The target was the STAS-like domain-containing protein from Xanthomonadaceae.

Target sequence: MNKTYSIEETDLASRASAAALRNEVEDVLRSGHVVLDFKSVLSVSESYADEFFGVLIEHYSIAWVFGRLQVIGTSPEVVRTIRKAIRYRLELAERRRSRDVVLCEVKDAVRQHVAAFA

Starting minibinder sequence: MLRRSDQEELLEFALSPEDPELAMEFFRLIEQGDLEGLRRLRRRYLRRSREAAERGNEVARRVYASAARLIRRLLDREARQ

Backbone model:
């Protein structure tokens, strides 16, 4: 099942709006895939990006989410904001679960670094 | 832990894909842990890069080559286990 969400708002700032969209999109992601079309979006706040992308990636994983969610029509500024929000969540998760990691994210570096200098 | 430079490339790849369907396949293969699938996908990206170069499309050539390099780094990291 494919579903496309063409975001009509030009300025995405509300956590409540982000959470509502995330809940709707998440239901589709569990059984299909989603295209989010950002062509009309001029700005995304850090709070919106965190509530939508940050929460999704923390709950699932980067691979789970982007294996099912396509993002298109993004400006470089919007990409930077989304990337920053996701990076922050990944850094927090790394501190909490550095030894229990998804295959591609943290598996080798912490163990190698600790082993090299312990 | 994924290196910070790998995270930047992964997120850029996910958020501005040159070929969205191949990008989704890449992340699905990572989720499944399908290393052979990733090796095959890397070869597909290398072919796409060569074809783009032959057509003079430098933007596509760079994007496909970048995807192939990212896959190679991930495969090399797995081999260290």
């Amino acid at each position: 099942m494919n579903k496309t969400y063409s975001i009509e708002e030009t300025d995405l700032a509300s956590r409540a709006s982000a959470a509502a969209l995330r809940n709707e999109v998440e239901d589709v992601l569990r059984s299909g895939h989603v295209v989010l079309d950002f062509k009309s979006v001029l700005s995304v706040s850090e709070s919106y990006a965190d509530e939508f992308f940050g929460v999704l990636i923390e709950h699932y994983s980067i691979a789970w989410v982007f294996g099912r969610l396509q993002v298109i029509g993004t400006s470089p500024e919007v990409v930077r904001t989304i990337r920053k929000a996701i990076r922050y969540r990944l850094e927090l998760a790394e501190r909490r679960r550095s030894r229990d990691v998804v295959l591609c994210e943290v598996k080798d570096a912490v163990r190698q670094h600790v082993a090299a200098f312990a | 832990m994924l290196r910070r430079s790998d995270q930047e490339e992964l997120l850029e790849f996910a958020l501005s894909p040159e070929d969205p369907e191949l990008a989704m396949e890449f992340f699905r293969l990572i989720e499944q842990g399908d290393l052979e699938g990733l090796r095959r996908l890397r070869r597909r990206y290398l072919r796409r890069s060569r074809e783009a170069a032959e057509r003079g499309n430098e933007v596509a050539r760079r994007v496909y080559a970048s995807a192939a390099r990212l896959i190679r780094r991930l495969l090399d990291r797995e081999a260290r286990q």

All structures and binding effects reported here were predicted by computation, and none was measured in a laboratory.

S16T/P20M/E78K was predicted to be far worse than the parent (the best design so far, here the starting one). Binder Pro20, in helix 2, had packed on target Gln70, loop residue Ser16 had grazed target Val79, and Glu78 in helix 4 had made no lasting contact. The variant could not be placed reliably on the target, and no single mutation could be blamed.

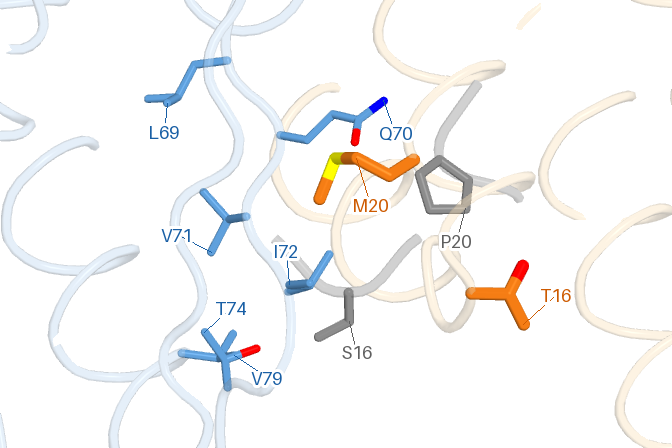
P20M and S16T laid onto the parent's pose, with old side chains gray, new ones orange and target residues, including Gln70 and Val79, blue. Dashes in these pictures mark polar contacts in a single prediction; only those that persist from model to model count as bonds in the text.

Against the parent, M1N/A14L/R28K was predicted to give a poorer binder. Binder Asn1 lay against target Arg97, whereas Met1 had packed on Glu94. Leu14 kept the contact with target Phe66, and Lys28 stayed on Gly67 while adding a hydrogen bond to His33. The pose shifted, however: binder Leu11 traded target Ile62 for Arg87, and Leu15 lost Phe66. The lost hydrophobic packing may have outweighed the new bond.

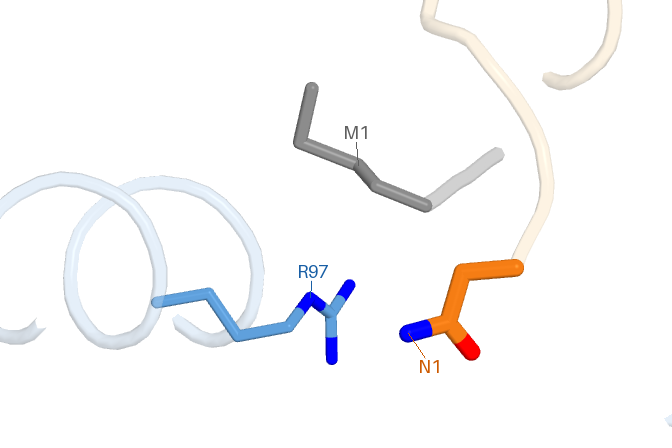
M1N near target Arg97, with the old binder laid onto the new pose.

The F27V variant was computed to bind far more weakly than the parent. Binder Phe27, in helix 2, had packed on target Ala63 and Phe66, and with valine no dependable pose emerged. A short, branched side chain probably could not reproduce the broad contact of the ring on this nonpolar patch.

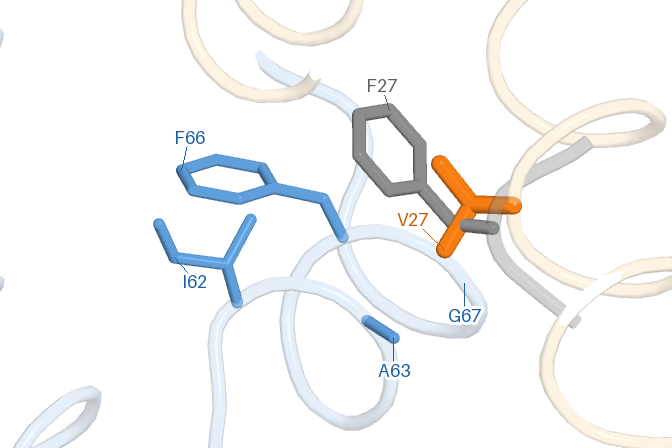
F27V beside target Ile62, Ala63, Phe66 and Gly67.

For E8A/L15A/E31D, the predicted result was worse binding. In binder helix 1, Ala8 gave up the salt bridges to target Arg83 and Arg87. Leu15 had packed among target Phe66, Val71, Val79, Ile82 and Arg83 and hydrogen-bonded through its backbone to Thr74, but Ala15 only brushed Thr74. Asp31 preserved the contacts with target Trp64 and Arg68 in a shifted pose, so the two alanines were the likelier causes.

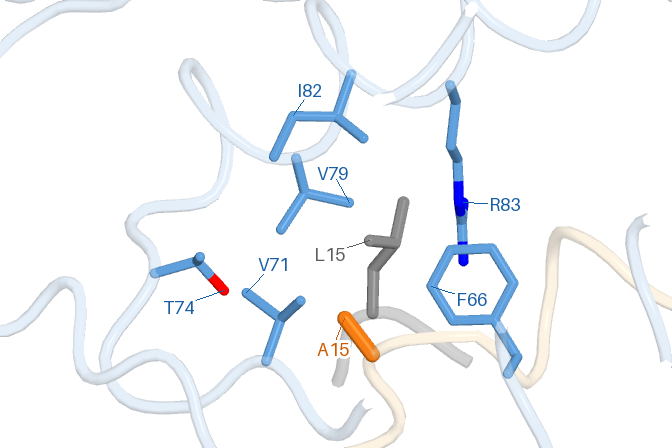
L15A among target Phe66, Val71, Thr74, Val79, Ile82 and Arg83.

F27Q was predicted to leave a much poorer binder than the parent, with no well-defined complex. Glutamine is longer than valine, but its polar amide was presumably a poor substitute for an aromatic ring against target Ala63 and Phe66.

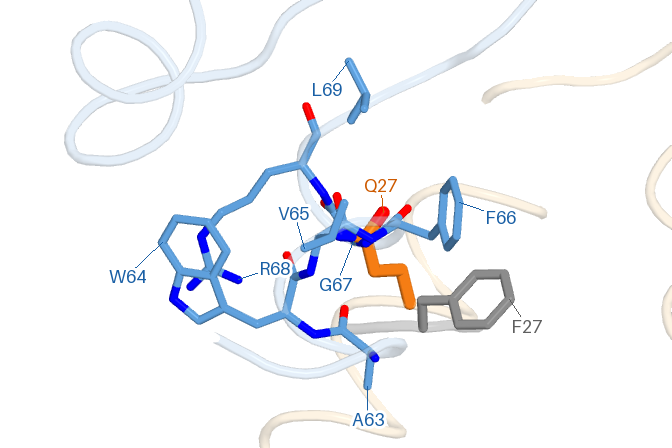
F27Q laid onto the parent's pose, near target Ala63, Phe66 and Gly67.

The M1D/F27Q/A52V variant was also expected to bind far more weakly, and its placement remained uncertain. Binder Met1 had touched target Glu94, while Ala52 in helix 3 had no stable contact. F27Q alone had produced the same outcome, so the other mutations evidently did not rescue it.

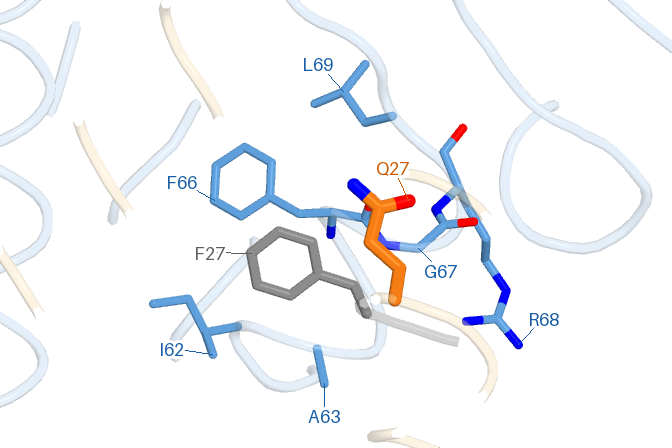
F27Q laid onto the parent's pose, near target Ile62, Ala63 and Phe66.

For M1E, the prediction was worse binding. The binder's first residue no longer packed on target Glu94, possibly because the two acids repelled each other. Further along the binder, Leu11 lost target Ile62, and Leu15 lost Val71 and Val79, suggesting that the terminus influenced how helix 1 was seated.

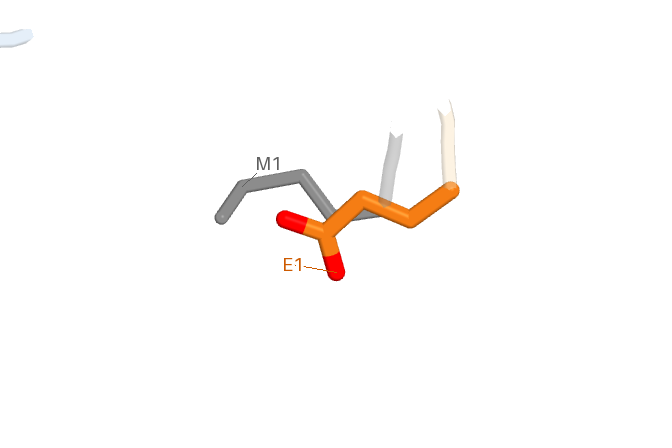
M1E with the old binder laid onto the new pose and no target residue close enough to draw.

Relative to the parent, E12R/F27G/E78A was predicted to make a poorer binder. Binder Arg12 replaced a salt bridge to target Arg83 with a close like charge, Gly27 scarcely reached target Ala63 and Gly67, and Ala78 stayed off the interface. Binder Arg28 lost target Gly67, but Leu10 gained Ala63 and Leu11 gained Phe66. These leucines may have partly filled the space left by the ring, which could explain why a pose survived here but not with valine or glutamine.

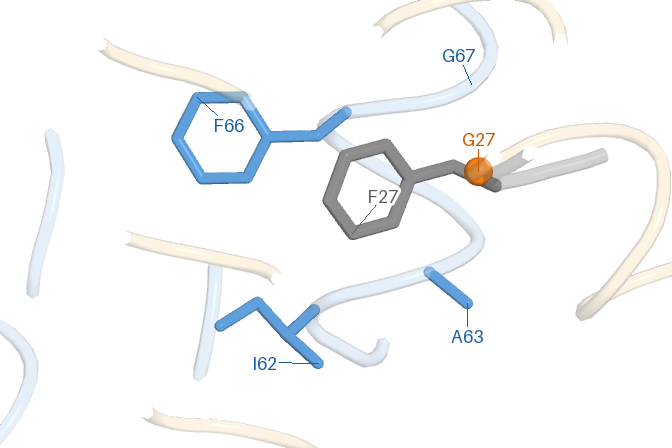
F27G beside target Ile62, Ala63, Phe66 and Gly67.

The L11F/P17K/R80Y variant was modelled as binding far more weakly than the parent, and no credible pose was found. Binder Leu11 had fitted among target Ile62, Arg83 and Ile86, whereas loop residue Pro17 had only grazed target Val71 and Arg80 in helix 4 had no steady partner. Crowding by the ring at position 11 was a plausible cause, though it was not isolated.

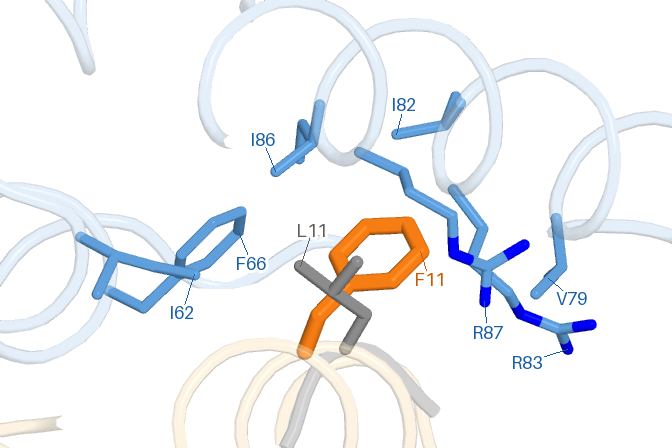
L11F among target Ile62, Phe66, Arg83 and Ile86.

For P20S, the computed outcome was worse binding. Binder Ser20 still packed on target Gln70 and added a hydrogen bond to it, while binder Arg4 gained contact with target Glu94. The contacts did not explain the decline; proline's rigidity may have helped to shape the start of helix 2.

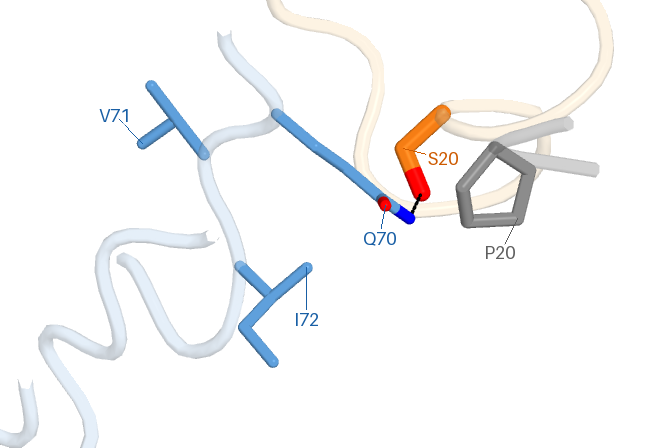
P20S beside target Gln70, Val71 and Ile72.

Against the parent, R3D/E8P/I30T was predicted to yield a poorer binder. Binder position 3 made no steady contact before or after. Pro8 abandoned the salt bridges to target Arg83 and Arg87 and may have distorted helix 1, while Thr30 kept little of Ile30's packing on target Ala63. In the shifted pose, binder Arg4 approached the like charge of target Arg97, Leu11 exchanged Ile62 for Arg87, and Leu15 lost Val79.

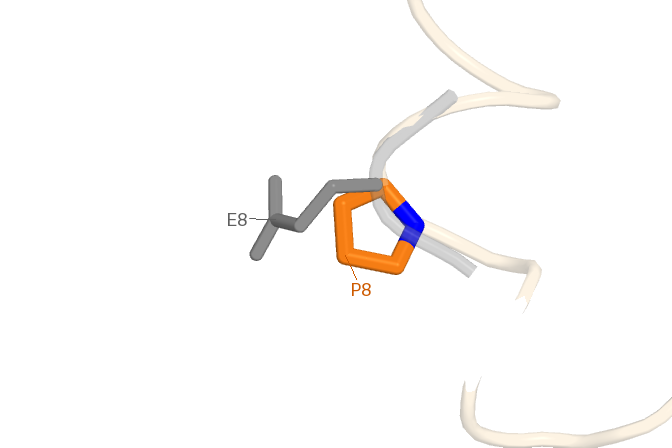
E8P with the old binder laid onto the new pose and no target residue close enough to draw.

The Q7D/L11Y/R77N variant was expected to bind far more weakly than the parent and had no trustworthy pose. Binder Gln7 had packed on target Leu90, and Arg77 had made no regular contact. This result again fitted a space at binder position 11 too tight for an aromatic ring, although accompanying mutations left that unproven.

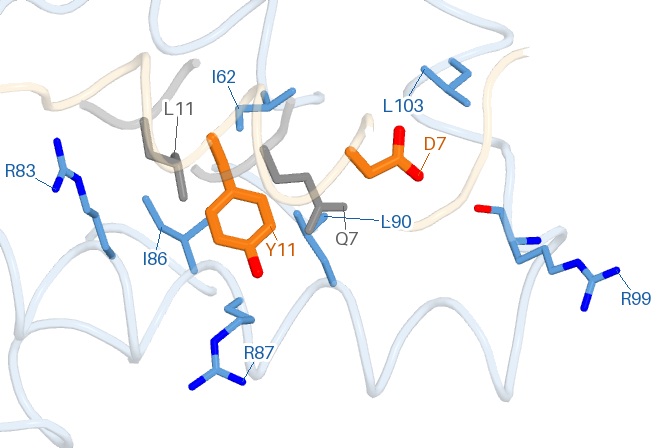
L11Y and Q7D near target Ile62, Arg83, Ile86, Arg87 and Leu90.

For L74W, the prediction was essentially no difference, and the parent was retained. Binder position 74, in helix 4, made no persistent target contact as either leucine or tryptophan, so the added bulk apparently had little to act on.

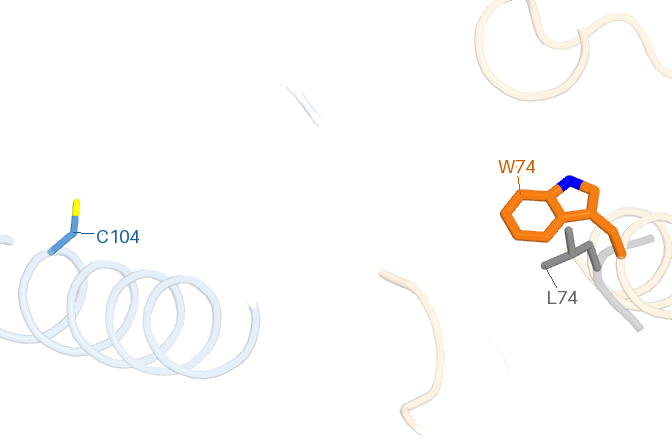
L74W with target Cys104.

F27I was predicted to leave a far poorer binder than the parent, without a settled pose. Isoleucine, like valine, is hydrophobic but branched close to the backbone. Hydrophobicity alone therefore seemed insufficient against target Ala63 and Phe66, and the ring's flat shape and reach probably mattered.

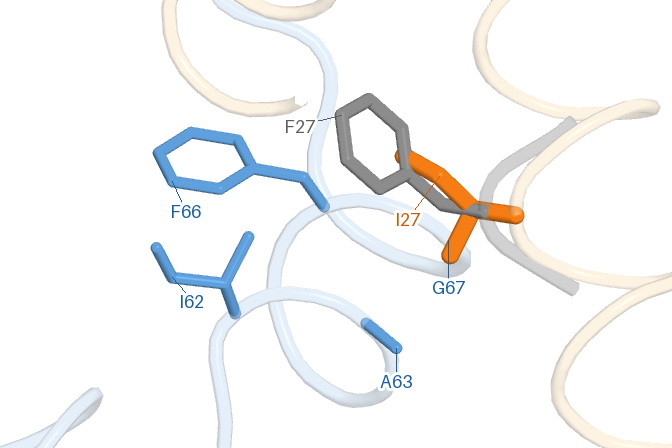
F27I beside target Ile62, Ala63, Phe66 and Gly67.

The R4H/E12Q/L70F variant was computed to bind more tightly and became the new parent. Binder Arg4 had formed a salt bridge with target Glu91 but also sat near the like charge of Arg87; His4 instead packed on Glu91 and Glu94. Gln12 gave up the salt bridge to target Arg83, and binder Phe70 in helix 4 stayed out of contact. As the pose shifted, binder Leu10 gained target Ile62 and Leu11 gained Arg87, while Ile30 lost Ala63. Relief of the repulsion may have helped, but no mutation was tested separately.

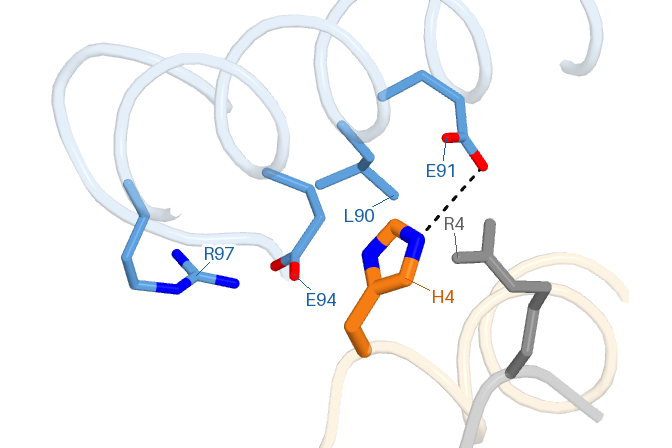
R4H near target Leu90, Glu91, Glu94 and Arg97, with the old binder laid onto the new pose.

For A23K, the predicted result was worse binding than the new parent. Binder position 23, in helix 2, had no steady target contact in either form, so the effect was probably indirect. Binder Phe27 gained target Gly67, but His4 lost Glu91 and Glu31 lost its packing on Trp64.

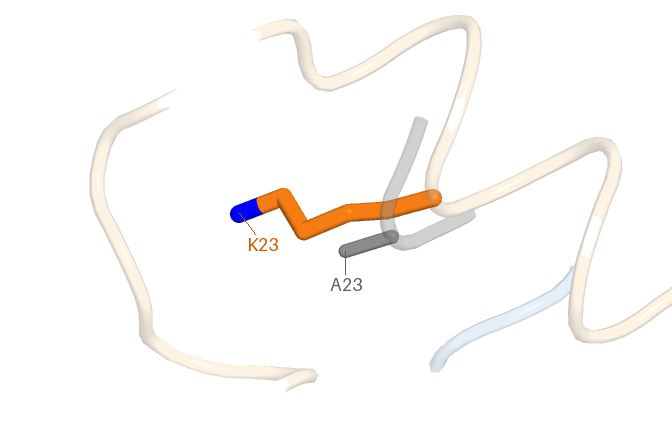
A23K, with no target residue close enough to draw.

Against the parent, N57D was predicted to give a better binder, and it was carried forward. This binder loop position did not engage the target as either residue. Some packing was even lost, including binder Gln7 on target Leu90 and Leu11 on Arg87, so the contacts did not account for the gain. An effect on the binder's own fold or net charge was possible.

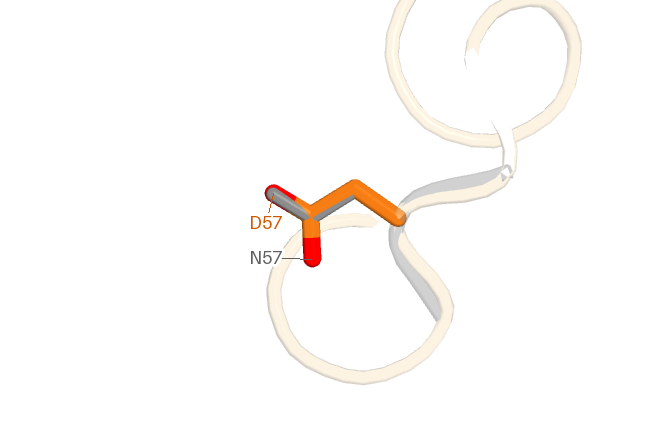
N57D with the old binder laid onto the new pose and no target residue close enough to draw.

The E8Q variant was modelled as binding far more weakly than the parent. Binder Glu8 had formed salt bridges with target Arg83 and Arg87, whereas Gln8 lay against Leu90. Binder His4 moved from target Glu91 to a hydrogen bond with Arg97, Leu15 lost Arg83 and Met24 lost Arg68, despite renewed packing by Gln7 and Leu11. Because glutamine is close to glutamate in size, the negative charge appeared to be what mattered, consistent with the declines in the alanine and proline variants.

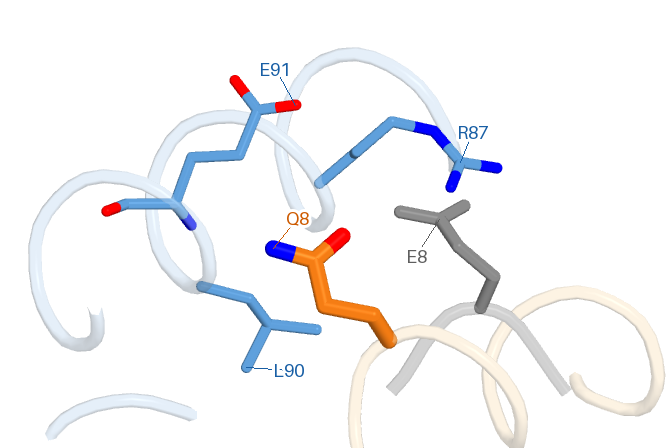
E8Q near target Arg87, Leu90 and Glu91, with the old binder laid onto the new pose.

The best design overall carried R4H/E12Q/N57D/L70F. It was predicted to bind far better than the starting design, and its interface was modelled with confidence.

Final sequence: MLRHSDQEELLQFALSPEDPELAMEFFRLIEQGDLEGLRRLRRRYLRRSREAAERGDEVARRVYASAARFIRRLLDREARQ

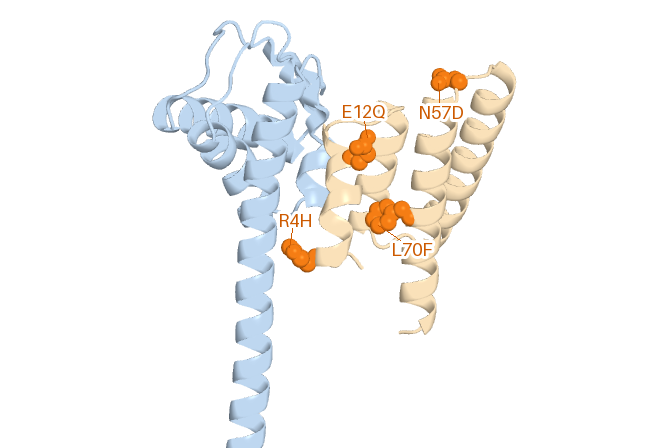
The final complex, with the target pale blue, the binder pale orange and side chains that differ from the start as orange spheres.

Overall, the predictions favored a binder that covered the target's nonpolar surface with helices 1 and 2 and paired acids with the flanking arginines. The clearest preferences were for phenylalanine at binder position 27, against target Ile62, Ala63 and Phe66, and a negative charge at position 8, between target Arg83 and Arg87. Binder Leu10, Leu11, Ala14 and Leu15 supplied aliphatic packing across target Ile62, Phe66, Ile82 and Ile86. In helix 2, binder Met24 lay on target His33, Arg68 and Gln70, Arg28 hydrogen-bonded to the Gly67 backbone, Ile30 touched Ala63 again, and Glu31 packed on Trp64 while pairing with Arg68. Binder His4 hydrogen-bonded to target Glu91, and the salt bridge from position 12 appeared dispensable.

The predictions disfavored branched or polar replacements for binder Phe27, neutralizing Glu8, glutamate at position 1, serine in place of Pro20 and lysine at position 23. On the weaker evidence of combined mutations, they also argued against aromatic rings at binder position 11, shortening Leu15, and placing positive charges beside the target's arginines.